# Substitutions in an antibody against ThiS

The target is the bacterial thiamine biosynthesis protein ThiS: MKLTVKLIGPLIYEGGFSEKALTLPGPMTAGELSAYVKIDKKRPTIITRNGKAVAAGDQLKDGDRVVISHIYSGG

The starting binder is an antibody Fv: VH: QVQLVQSGAEVKKPGASVKVSCKAFGYTFTDHVIHWVRQAPGQGLEWVGWIKPNSGNTYYAQKFQGRVTMTRDTSISTAYMELSRLRSDDTAVYYCARVDELDDQFYFAVWGQGTMVTVSS VL: DIQMTQSPSSVSASVGDRVTIACRASQDVGTEVNWYQQRPGKAPQLLIYAASRLQSGVPSRFSGSGSGTDFTLTINSLQPEDFATYYCQQYELLPFTFGGGTKLEIK

Predicted structure:
């Protein structure tokens, strides 16, 4: 499965990239992709698939553009 | 006061290596990524890469891949940049800078004083 | 790589003048642009982050604007300490890149 992943702001330091085309070993959910690109599970994030927010359990498809950004709670 | 203090000026011959140090004061060293930026005499700023002091993970600009190594020693709150196979166009002031973050934005608010590296035959 | 093009490369101005410095990105960087001031012999100092947000302790005569590809730094009522070189920098994509600089000189 091939898709594009973009990391927003400080997440680039966790993932080691800003935007990357990935060839994945198989089907993944949004949450599994986040872990695959080394984003800490405990860090609150928003994940969008082709511009629309998705839950961690939502499936990704070939050709998707996925954006991972981080959430501040409170503040 | 939050501060980055770099090692002193270096004069090297082509083909040698240089290792510049950057010691952090006044904050928790492992909480902030350290970037390296250089500036040739009379020229603009050029980004070299970064090191995450907590993990030791690095990212290098493509121009420096294979010649730069960034390391750190967390016991003395010090980051290092080593540049190998030096050539005359590596003559520059080398800065370390701490990245700071506010509201999902990030920027270099704290810089070291710079280390002049001169490469001449 | 995202190229950041600054103009002008230098500008001469007098104390009290208003100066505008431009920075153009080779592709859309949103608002992910910082501005730095560098005095001769000194490290750069942050002025503006996120295109328009003033860093703490920076005088209000400095302002930034823009989004996408076109950005400006404006200095109202120049002071003697403002004569320096100014750099834009994008942080939208790796590698981070700086503009070529704009040297602000006293007339």
């Amino acid at each position: 499965m091939k898709l594009t992943v973009k990391l927003i702001g400080p997440l680039i330091y966790e993932g080691g990239f800003s935007e990357k085309a990935l060839t994945l070993p198989g089907p993944m959910t949004a949450g599994e992709l986040s872990a695959y690109v080394k984003i800490d599970k405990k860090r609150p994030t928003i994940i969008t698939r082709n511009g629309k927010a998705v839950a961690a359990g939502d499936q990704l498809k070939d050709g998707d553009r996925v954006v991972i950004s981080h959430i501040y709670s409170g503040g | 006061q939050v501060q980055l203090v770099q090692s002193g000026a270096e004069v090297k011959k082509p083909g040698a290596s240089v290792k510049v140090s950057c010691k952090a004061f006044g904050y928790t060293f492992t909480d902030h990524v350290i970037h390296w930026v250089r500036q040739a005499p009379g020229q603009g700023l050029e980004w070299v890469g970064w090191i995450k002091p907590n993990s030791g993970n690095t990212y290098y600009a493509q121009k420096f891949q294979g010649r730069v190594t960034m390391t750190r020693d967390t016991s003395i709150s010090t980051a290092y940049m080593e540049l190998s196979r030096l050539r005359s166009d590596d003559t520059a002031v080398y800065y370390c800078a701490r990245v700071d973050e506010l509201d999902d934005q990030f920027y270099f608010a704290v810089w070291g004083q710079g280390t002049m590296v001169t490469v001449s035959s | 790589d995202i190229q950041m093009t600054q103009s002008p490369s230098s500008v001469s101005a007098s104390v009290g003048d208003r100066v505008t410095i431009a920075c153009r990105a080779s592709q859309d960087v949103g608002t992910e642009v910082n501005w730095y001031q560098q005095r001769p012999g000194k490290a750069p100092q942050l002025l503006i982050y996120a295109a328009s947000r003033l860093q703490s302790g920076v005088p209000s005569r400095f302002s930034g604007s823009g989004s996408g590809t076109d950005f400006t730094l404006t200095i109202n009522s120049l002071q003697p300490e403002d004569f320096a070189t100014y750099y834009c920098q994008q942080y939208e994509l790796l590698p981070f890149t700086f503009g070529g600089g704009t040297k602000l000189e006293i007339k």

Numbering is sequential along each chain. Antibody residues are marked heavy or light, and all others belong to the target.

The site spans helical residues, including Pro10, Ile12 and Tyr13, and neighboring strands and loops bearing Lys6, Ser18, Arg43, His70 and Tyr72. Initially, the heavy chain surrounds Tyr13 and reaches His70 and Tyr72, while the light chain meets Lys6, Ile12, Phe17 and Ser18. Every structure and outcome here is computed by a prediction model, not measured.

## Heavy lysine 52 to tyrosine, light leucine 93 to histidine

Problem: Heavy Lys52 grazes Tyr13 and Glu14, and light Leu93 brushes Ser18 and Glu19. What happens when both become aromatic?

Solution: Predicted affinity decreases relative to the start. No reliable pose emerges, so contacts cannot show which substitution is responsible.

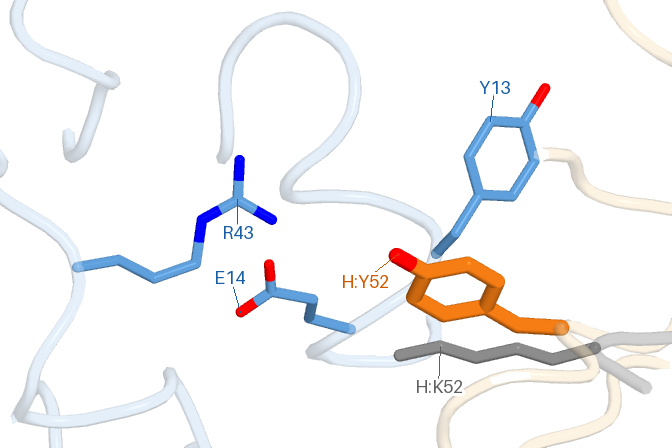
Heavy lysine 52 to tyrosine near Tyr13, Glu14 and Arg43, with the old side chain gray, the new one orange and target residues blue. These views use one predicted model apiece and draw its polar contacts as dashes; a bond that most other predictions lack is treated as absent in the text.

## Heavy aspartate 103 to glutamate, heavy phenylalanine 106 to tryptophan

Problem: In CDR-H3, heavy Asp103 just reaches Tyr72, while heavy Phe106 rests against Gly9, Pro10, Ile12 and Tyr13. How do larger side chains of similar chemistry fare?

Solution: This design is expected to be a weaker binder than the start. Its placement is uncertain, but tryptophan's double ring may crowd the helix.

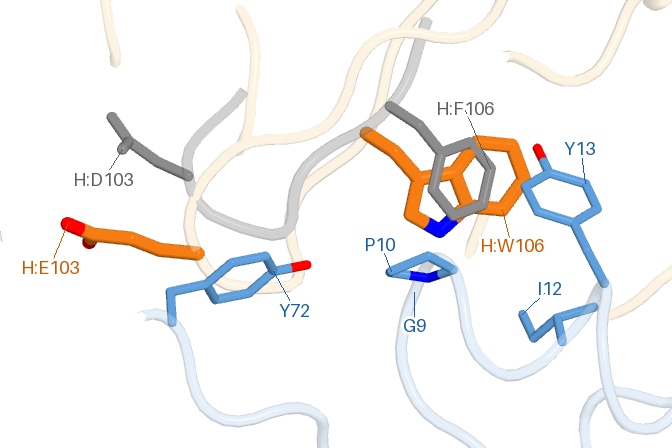
Heavy phenylalanine 106 to tryptophan and heavy aspartate 103 to glutamate, with Gly9, Pro10, Ile12, Tyr13 and Tyr72.

## Heavy lysine 52 to asparagine, light leucine 93 to aspartate

Problem: Suppose short polar residues replace heavy Lys52, beside Tyr13 and Glu14, and light Leu93, beside Ser18 and Glu19. Which way does the prediction move?

Solution: The design comes out behind, with no dependable pose. Removing a positive charge and adding a negative one near target glutamates could be unfavorable.

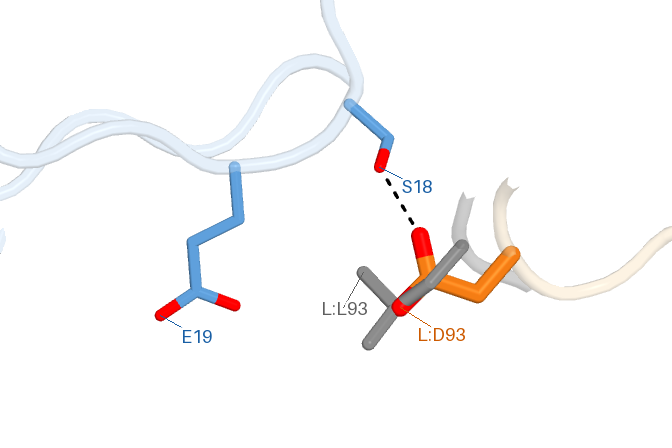
Light leucine 93 to aspartate, with Ser18 and Glu19.

## Heavy lysine 52 to leucine, heavy aspartate 103 to proline

Problem: Heavy Lys52 skims Tyr13 and Glu14, as heavy Asp103 does Tyr72. What if both turn nonpolar?

Solution: Predicted affinity falls below that of the start. The complex is unresolved, though proline might restrict CDR-H3, or leucine might lack lysine's reach.

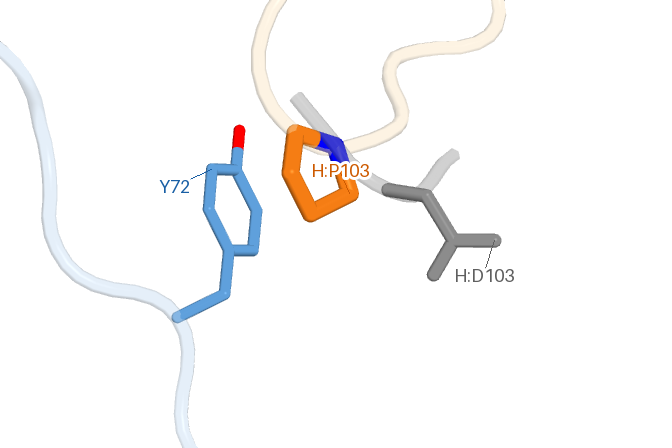
Heavy aspartate 103 to proline, with Tyr72.

## Heavy lysine 52 to tyrosine, heavy aspartate 104 to glycine

Problem: Heavy Asp104 hydrogen-bonds to His70 and leans on Tyr72. What follows from removing its side chain while a ring replaces heavy Lys52 near Tyr13 and Glu14?

Solution: A weaker binder is expected, and the model cannot place it confidently. Glycine may loosen the loop, but heavy Tyr52 is also a suspect.

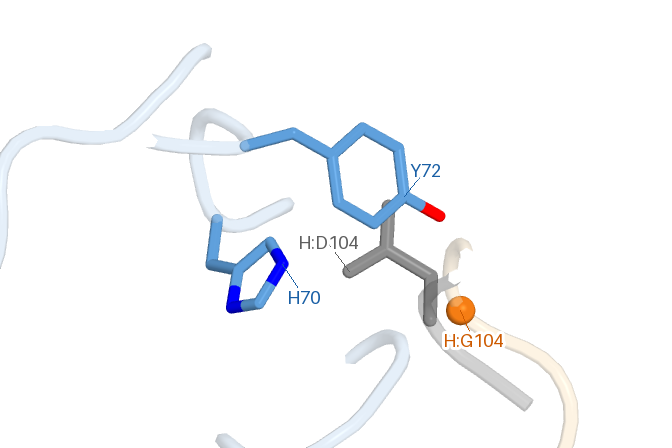
Heavy aspartate 104 to glycine, with His70 and Tyr72.

## Heavy phenylalanine 106 to tyrosine, light glutamate 92 to leucine

Problem: Heavy Phe106 covers Gly9, Pro10, Ile12 and Tyr13, and light Glu92 forms a salt bridge with Lys6. What if the first gains a hydroxyl and the second loses its charge?

Solution: The pair comes out behind in the prediction, leaving the start as the best design so far. Without a trustworthy pose, a buried hydroxyl and a Lys6 lacking a polar partner are only possible explanations.

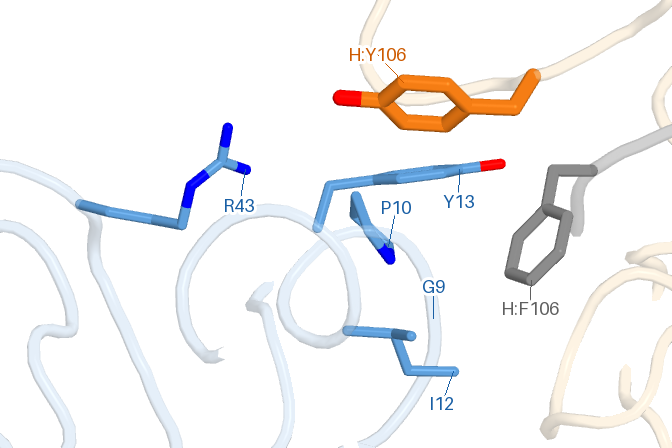
Heavy phenylalanine 106 to tyrosine, with Gly9, Pro10, Ile12, Tyr13 and Arg43.

## Heavy valine 33 to isoleucine, heavy histidine 35 to glutamate

Problem: Both CDR-H1 residues press against Tyr13, and heavy His35 also hydrogen-bonds to it. How does Tyr13 take to extra bulk and an acidic neighbor?

Solution: Predicted affinity increases, and both substitutions are carried forward. Both new residues contact Tyr13, and heavy Glu35 keeps the hydrogen bond. Heavy Trp50 trades Gly16 for Ile12 and light Phe96 gains Tyr13, while heavy Phe106 leaves Ile12. A carboxylate may accept the tyrosine hydroxyl's hydrogen bond better, although this design cannot separate the substitutions.

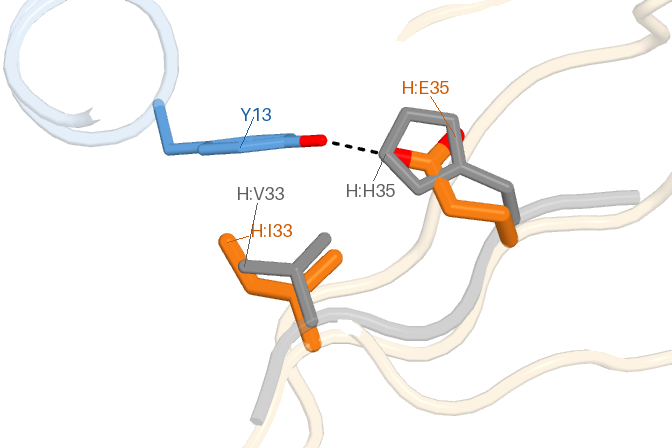
Heavy histidine 35 to glutamate and heavy valine 33 to isoleucine, with Tyr13.

## Heavy phenylalanine 106 to glycine

Problem: Heavy Phe106 now lies against Gly9, Pro10 and Tyr13. What does removing its side chain do?

Solution: Predicted affinity decreases sharply. Glycine makes no lasting contact, and the antibody shifts: heavy Lys52 loses Tyr13, while light Glu32 meets Ile8 and Gly9 and light Tyr49 meets Tyr72. Nonpolar packing here probably helps seat the antibody on the helix.

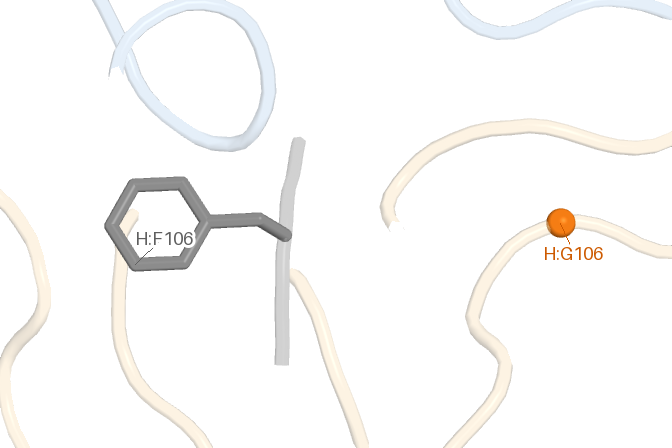
Heavy phenylalanine 106 to glycine, with the old binder laid onto the new pose and no target residue close enough to draw.

## Heavy aspartate 103 to glutamate

Problem: In the best design so far, heavy Asp103 touches Tyr72 and hydrogen-bonds to it. Does an extra methylene matter?

Solution: Predicted affinity is essentially unchanged, so aspartate stays. Glutamate still touches Tyr72 but exchanges that hydrogen bond for a backbone-mediated one with Arg43, apparently an even trade. This hints that heavy Trp106 was the liability when the two were paired, albeit in a different background.

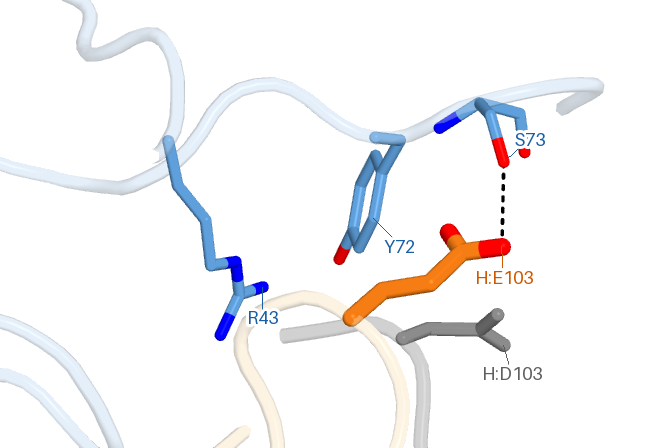
Heavy aspartate 103 to glutamate, with Arg43, Tyr72 and Ser73.

## Heavy glutamate 35 to histidine, heavy glutamate 101 to aspartate

Problem: Heavy Glu35 hydrogen-bonds to Tyr13, while heavy Glu101 in CDR-H3 lies on Pro10 and forms a salt bridge with Arg43. What if the first reverts and the second shortens?

Solution: The design comes out far behind in the prediction and has no settled pose. The holds on Tyr13 and Arg43 may both suffer.

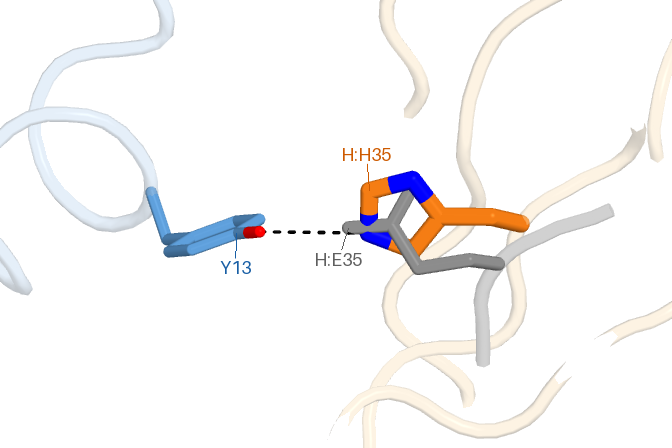
Heavy glutamate 35 to histidine, with Tyr13.

## Heavy glutamate 101 to aspartate, light threonine 31 to alanine

Problem: Heavy Glu101 engages Pro10 and Arg43, whereas light Thr31 in CDR-L1 has no consistent target contact. What does trimming both do?

Solution: The result is expected to be a weaker binder. Heavy Asp101 loses Pro10 and scarcely reaches Arg43, heavy Asp103 loses its hydrogen bond to Tyr72, and light Ala31 stays unengaged. Aspartate is probably too short. The milder loss than in the previous design suggests that heavy Glu35 matters too.

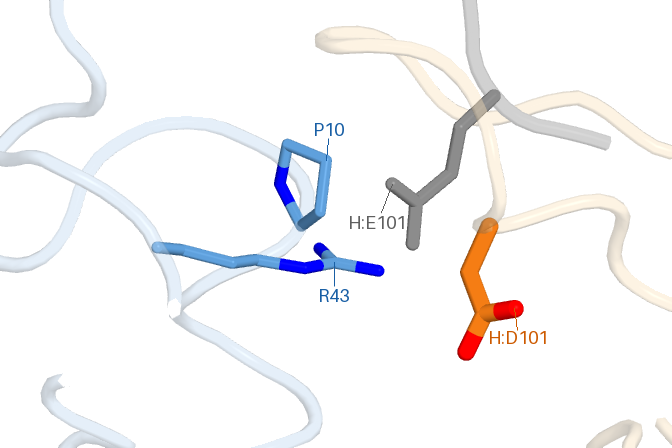
Heavy glutamate 101 to aspartate, with Pro10 and Arg43.

## Heavy isoleucine 33 to methionine

Problem: Heavy Ile33 sits against Tyr13. How does a longer, unbranched hydrophobic side chain compare?

Solution: Predicted affinity drops steeply, and no convincing pose is found. The space beside Tyr13 may favor a compact, beta-branched residue.

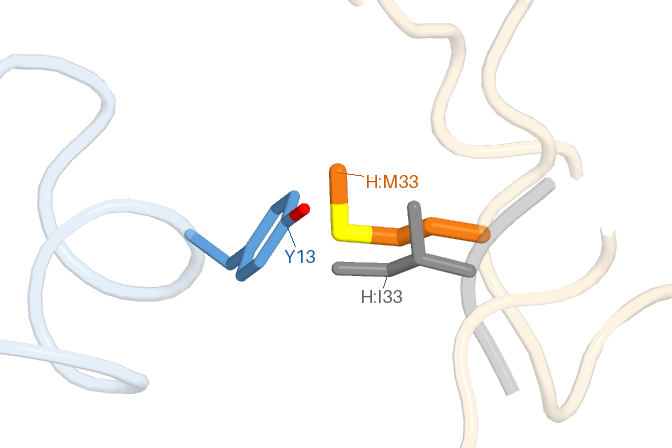
Heavy isoleucine 33 to methionine, with Tyr13.

## Light glutamate 92 to asparagine

Problem: Light Glu92 in CDR-L3 lies along Lys6 and pairs with its charge. What happens with a shorter, neutral amide?

Solution: This is expected to be a stronger binder and becomes the best design so far. A backbone-mediated hydrogen bond to Lys6 replaces the salt bridge, and light Leu93 now contacts Lys6 too. That fit may outweigh a charge pair, which costs energy to strip of water.

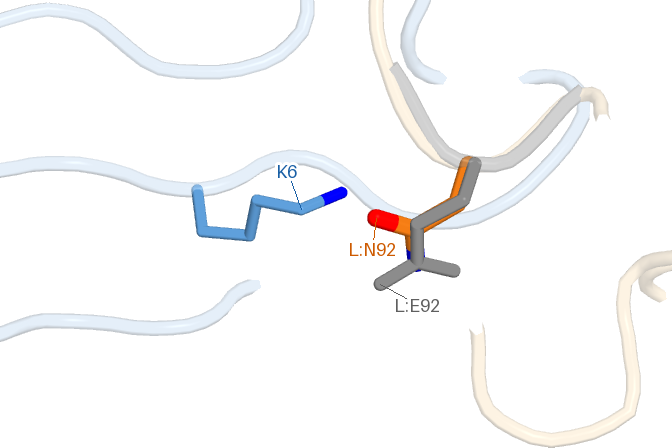
Light glutamate 92 to asparagine, with Lys6.

## Heavy glutamate 35 to tyrosine, heavy tryptophan 50 to glutamine

Problem: Heavy Glu35 hydrogen-bonds to Tyr13, and heavy Trp50 in CDR-H2 covers Ile12 and Tyr13. What if the polar and aromatic roles change places?

Solution: The design comes out far behind in the prediction. Its geometry is uncertain, but the new tyrosine may crowd Tyr13 while glutamine gives up a broad packing surface.

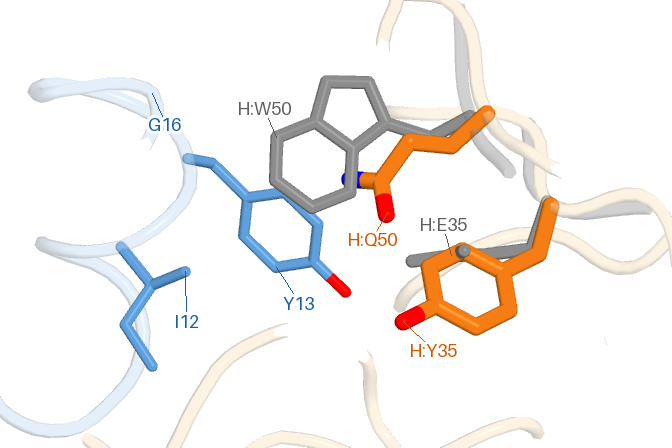
Heavy tryptophan 50 to glutamine and heavy glutamate 35 to tyrosine, laid onto the earlier design's pose, with Ile12, Tyr13 and Gly16.

## Heavy lysine 52 to methionine, heavy valine 99 to leucine

Problem: Heavy Lys52 now rests on Tyr13 and hydrogen-bonds to its backbone, and heavy Val99 also touches Tyr13. How do more hydrophobic replacements fare?

Solution: A much weaker binder is expected, with no reliable placement. Methionine lacks lysine's hydrogen-bonding amine and leucine may overfill the pocket, so either could contribute.

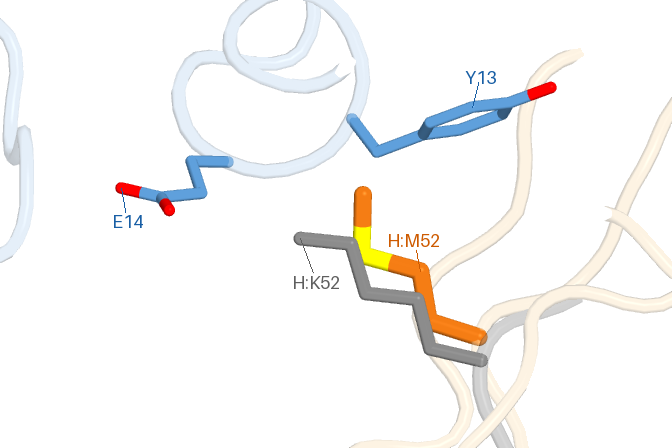
Heavy lysine 52 to methionine, laid onto the earlier design's pose, with Tyr13 and Glu14.

## Heavy isoleucine 33 to valine, heavy phenylalanine 106 to valine

Problem: Heavy Ile33 contacts Tyr13, and heavy Phe106 contacts Gly9, Pro10 and Tyr13. What if both shrink to valine?

Solution: The design comes out ahead in the prediction, and both substitutions are kept. The valines touch the same residues as before, so contacts alone do not explain the gain. Smaller branched side chains may fit more comfortably, but neither substitution can be credited separately.

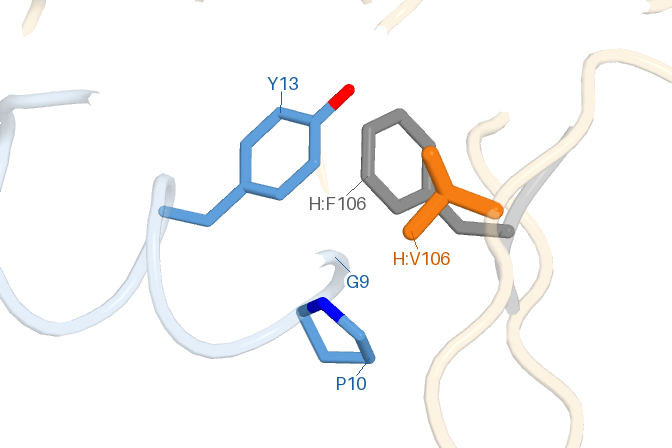
Heavy phenylalanine 106 to valine, with Gly9, Pro10 and Tyr13.

## The resulting design and what ThiS wants

That last design is the best overall: VH: QVQLVQSGAEVKKPGASVKVSCKAFGYTFTDHVIEWVRQAPGQGLEWVGWIKPNSGNTYYAQKFQGRVTMTRDTSISTAYMELSRLRSDDTAVYYCARVDELDDQVYFAVWGQGTMVTVSS VL: DIQMTQSPSSVSASVGDRVTIACRASQDVGTEVNWYQQRPGKAPQLLIYAASRLQSGVPSRFSGSGSGTDFTLTINSLQPEDFATYYCQQYNLLPFTFGGGTKLEIK

It comes out far ahead of the start in the prediction, with a confidently modelled interface. Its net substitutions are heavy histidine 35 to glutamate, heavy phenylalanine 106 to valine and light glutamate 92 to asparagine.

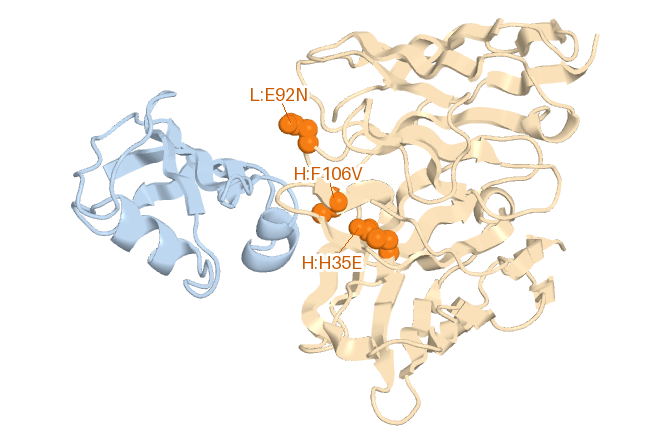
The whole final complex, with the target pale blue, the binder pale orange and side chains that differ from the start as orange spheres.

The predictions favor a snug pocket around Tyr13. Heavy Glu35 hydrogen-bonds to that tyrosine, heavy Lys52 holds its backbone, and heavy Trp50, heavy Val99 and light Phe96 supply walls. Heavy position 33 suits valine or isoleucine. Heavy position 106 wants a nonpolar side chain against Gly9, Pro10 and Tyr13, and valine is enough.

Around the pocket, they favor glutamate's reach at heavy 101 for Pro10 and Arg43, and neutral, polar asparagine at light 92 beside Lys6. Heavy 103 accepts either acidic residue. Light Leu94 contacts Ile12, Phe17 and Ser18, but alternatives there are untested.

The clearest things to avoid are methionine at heavy 33 and glycine at heavy 106. Designs that enlarge heavy 99 or 106, shorten heavy 101, or replace heavy Glu35, heavy Trp50, heavy Lys52, heavy Asp104 or light Leu93 also lose predicted affinity, though those warnings rest on paired substitutions.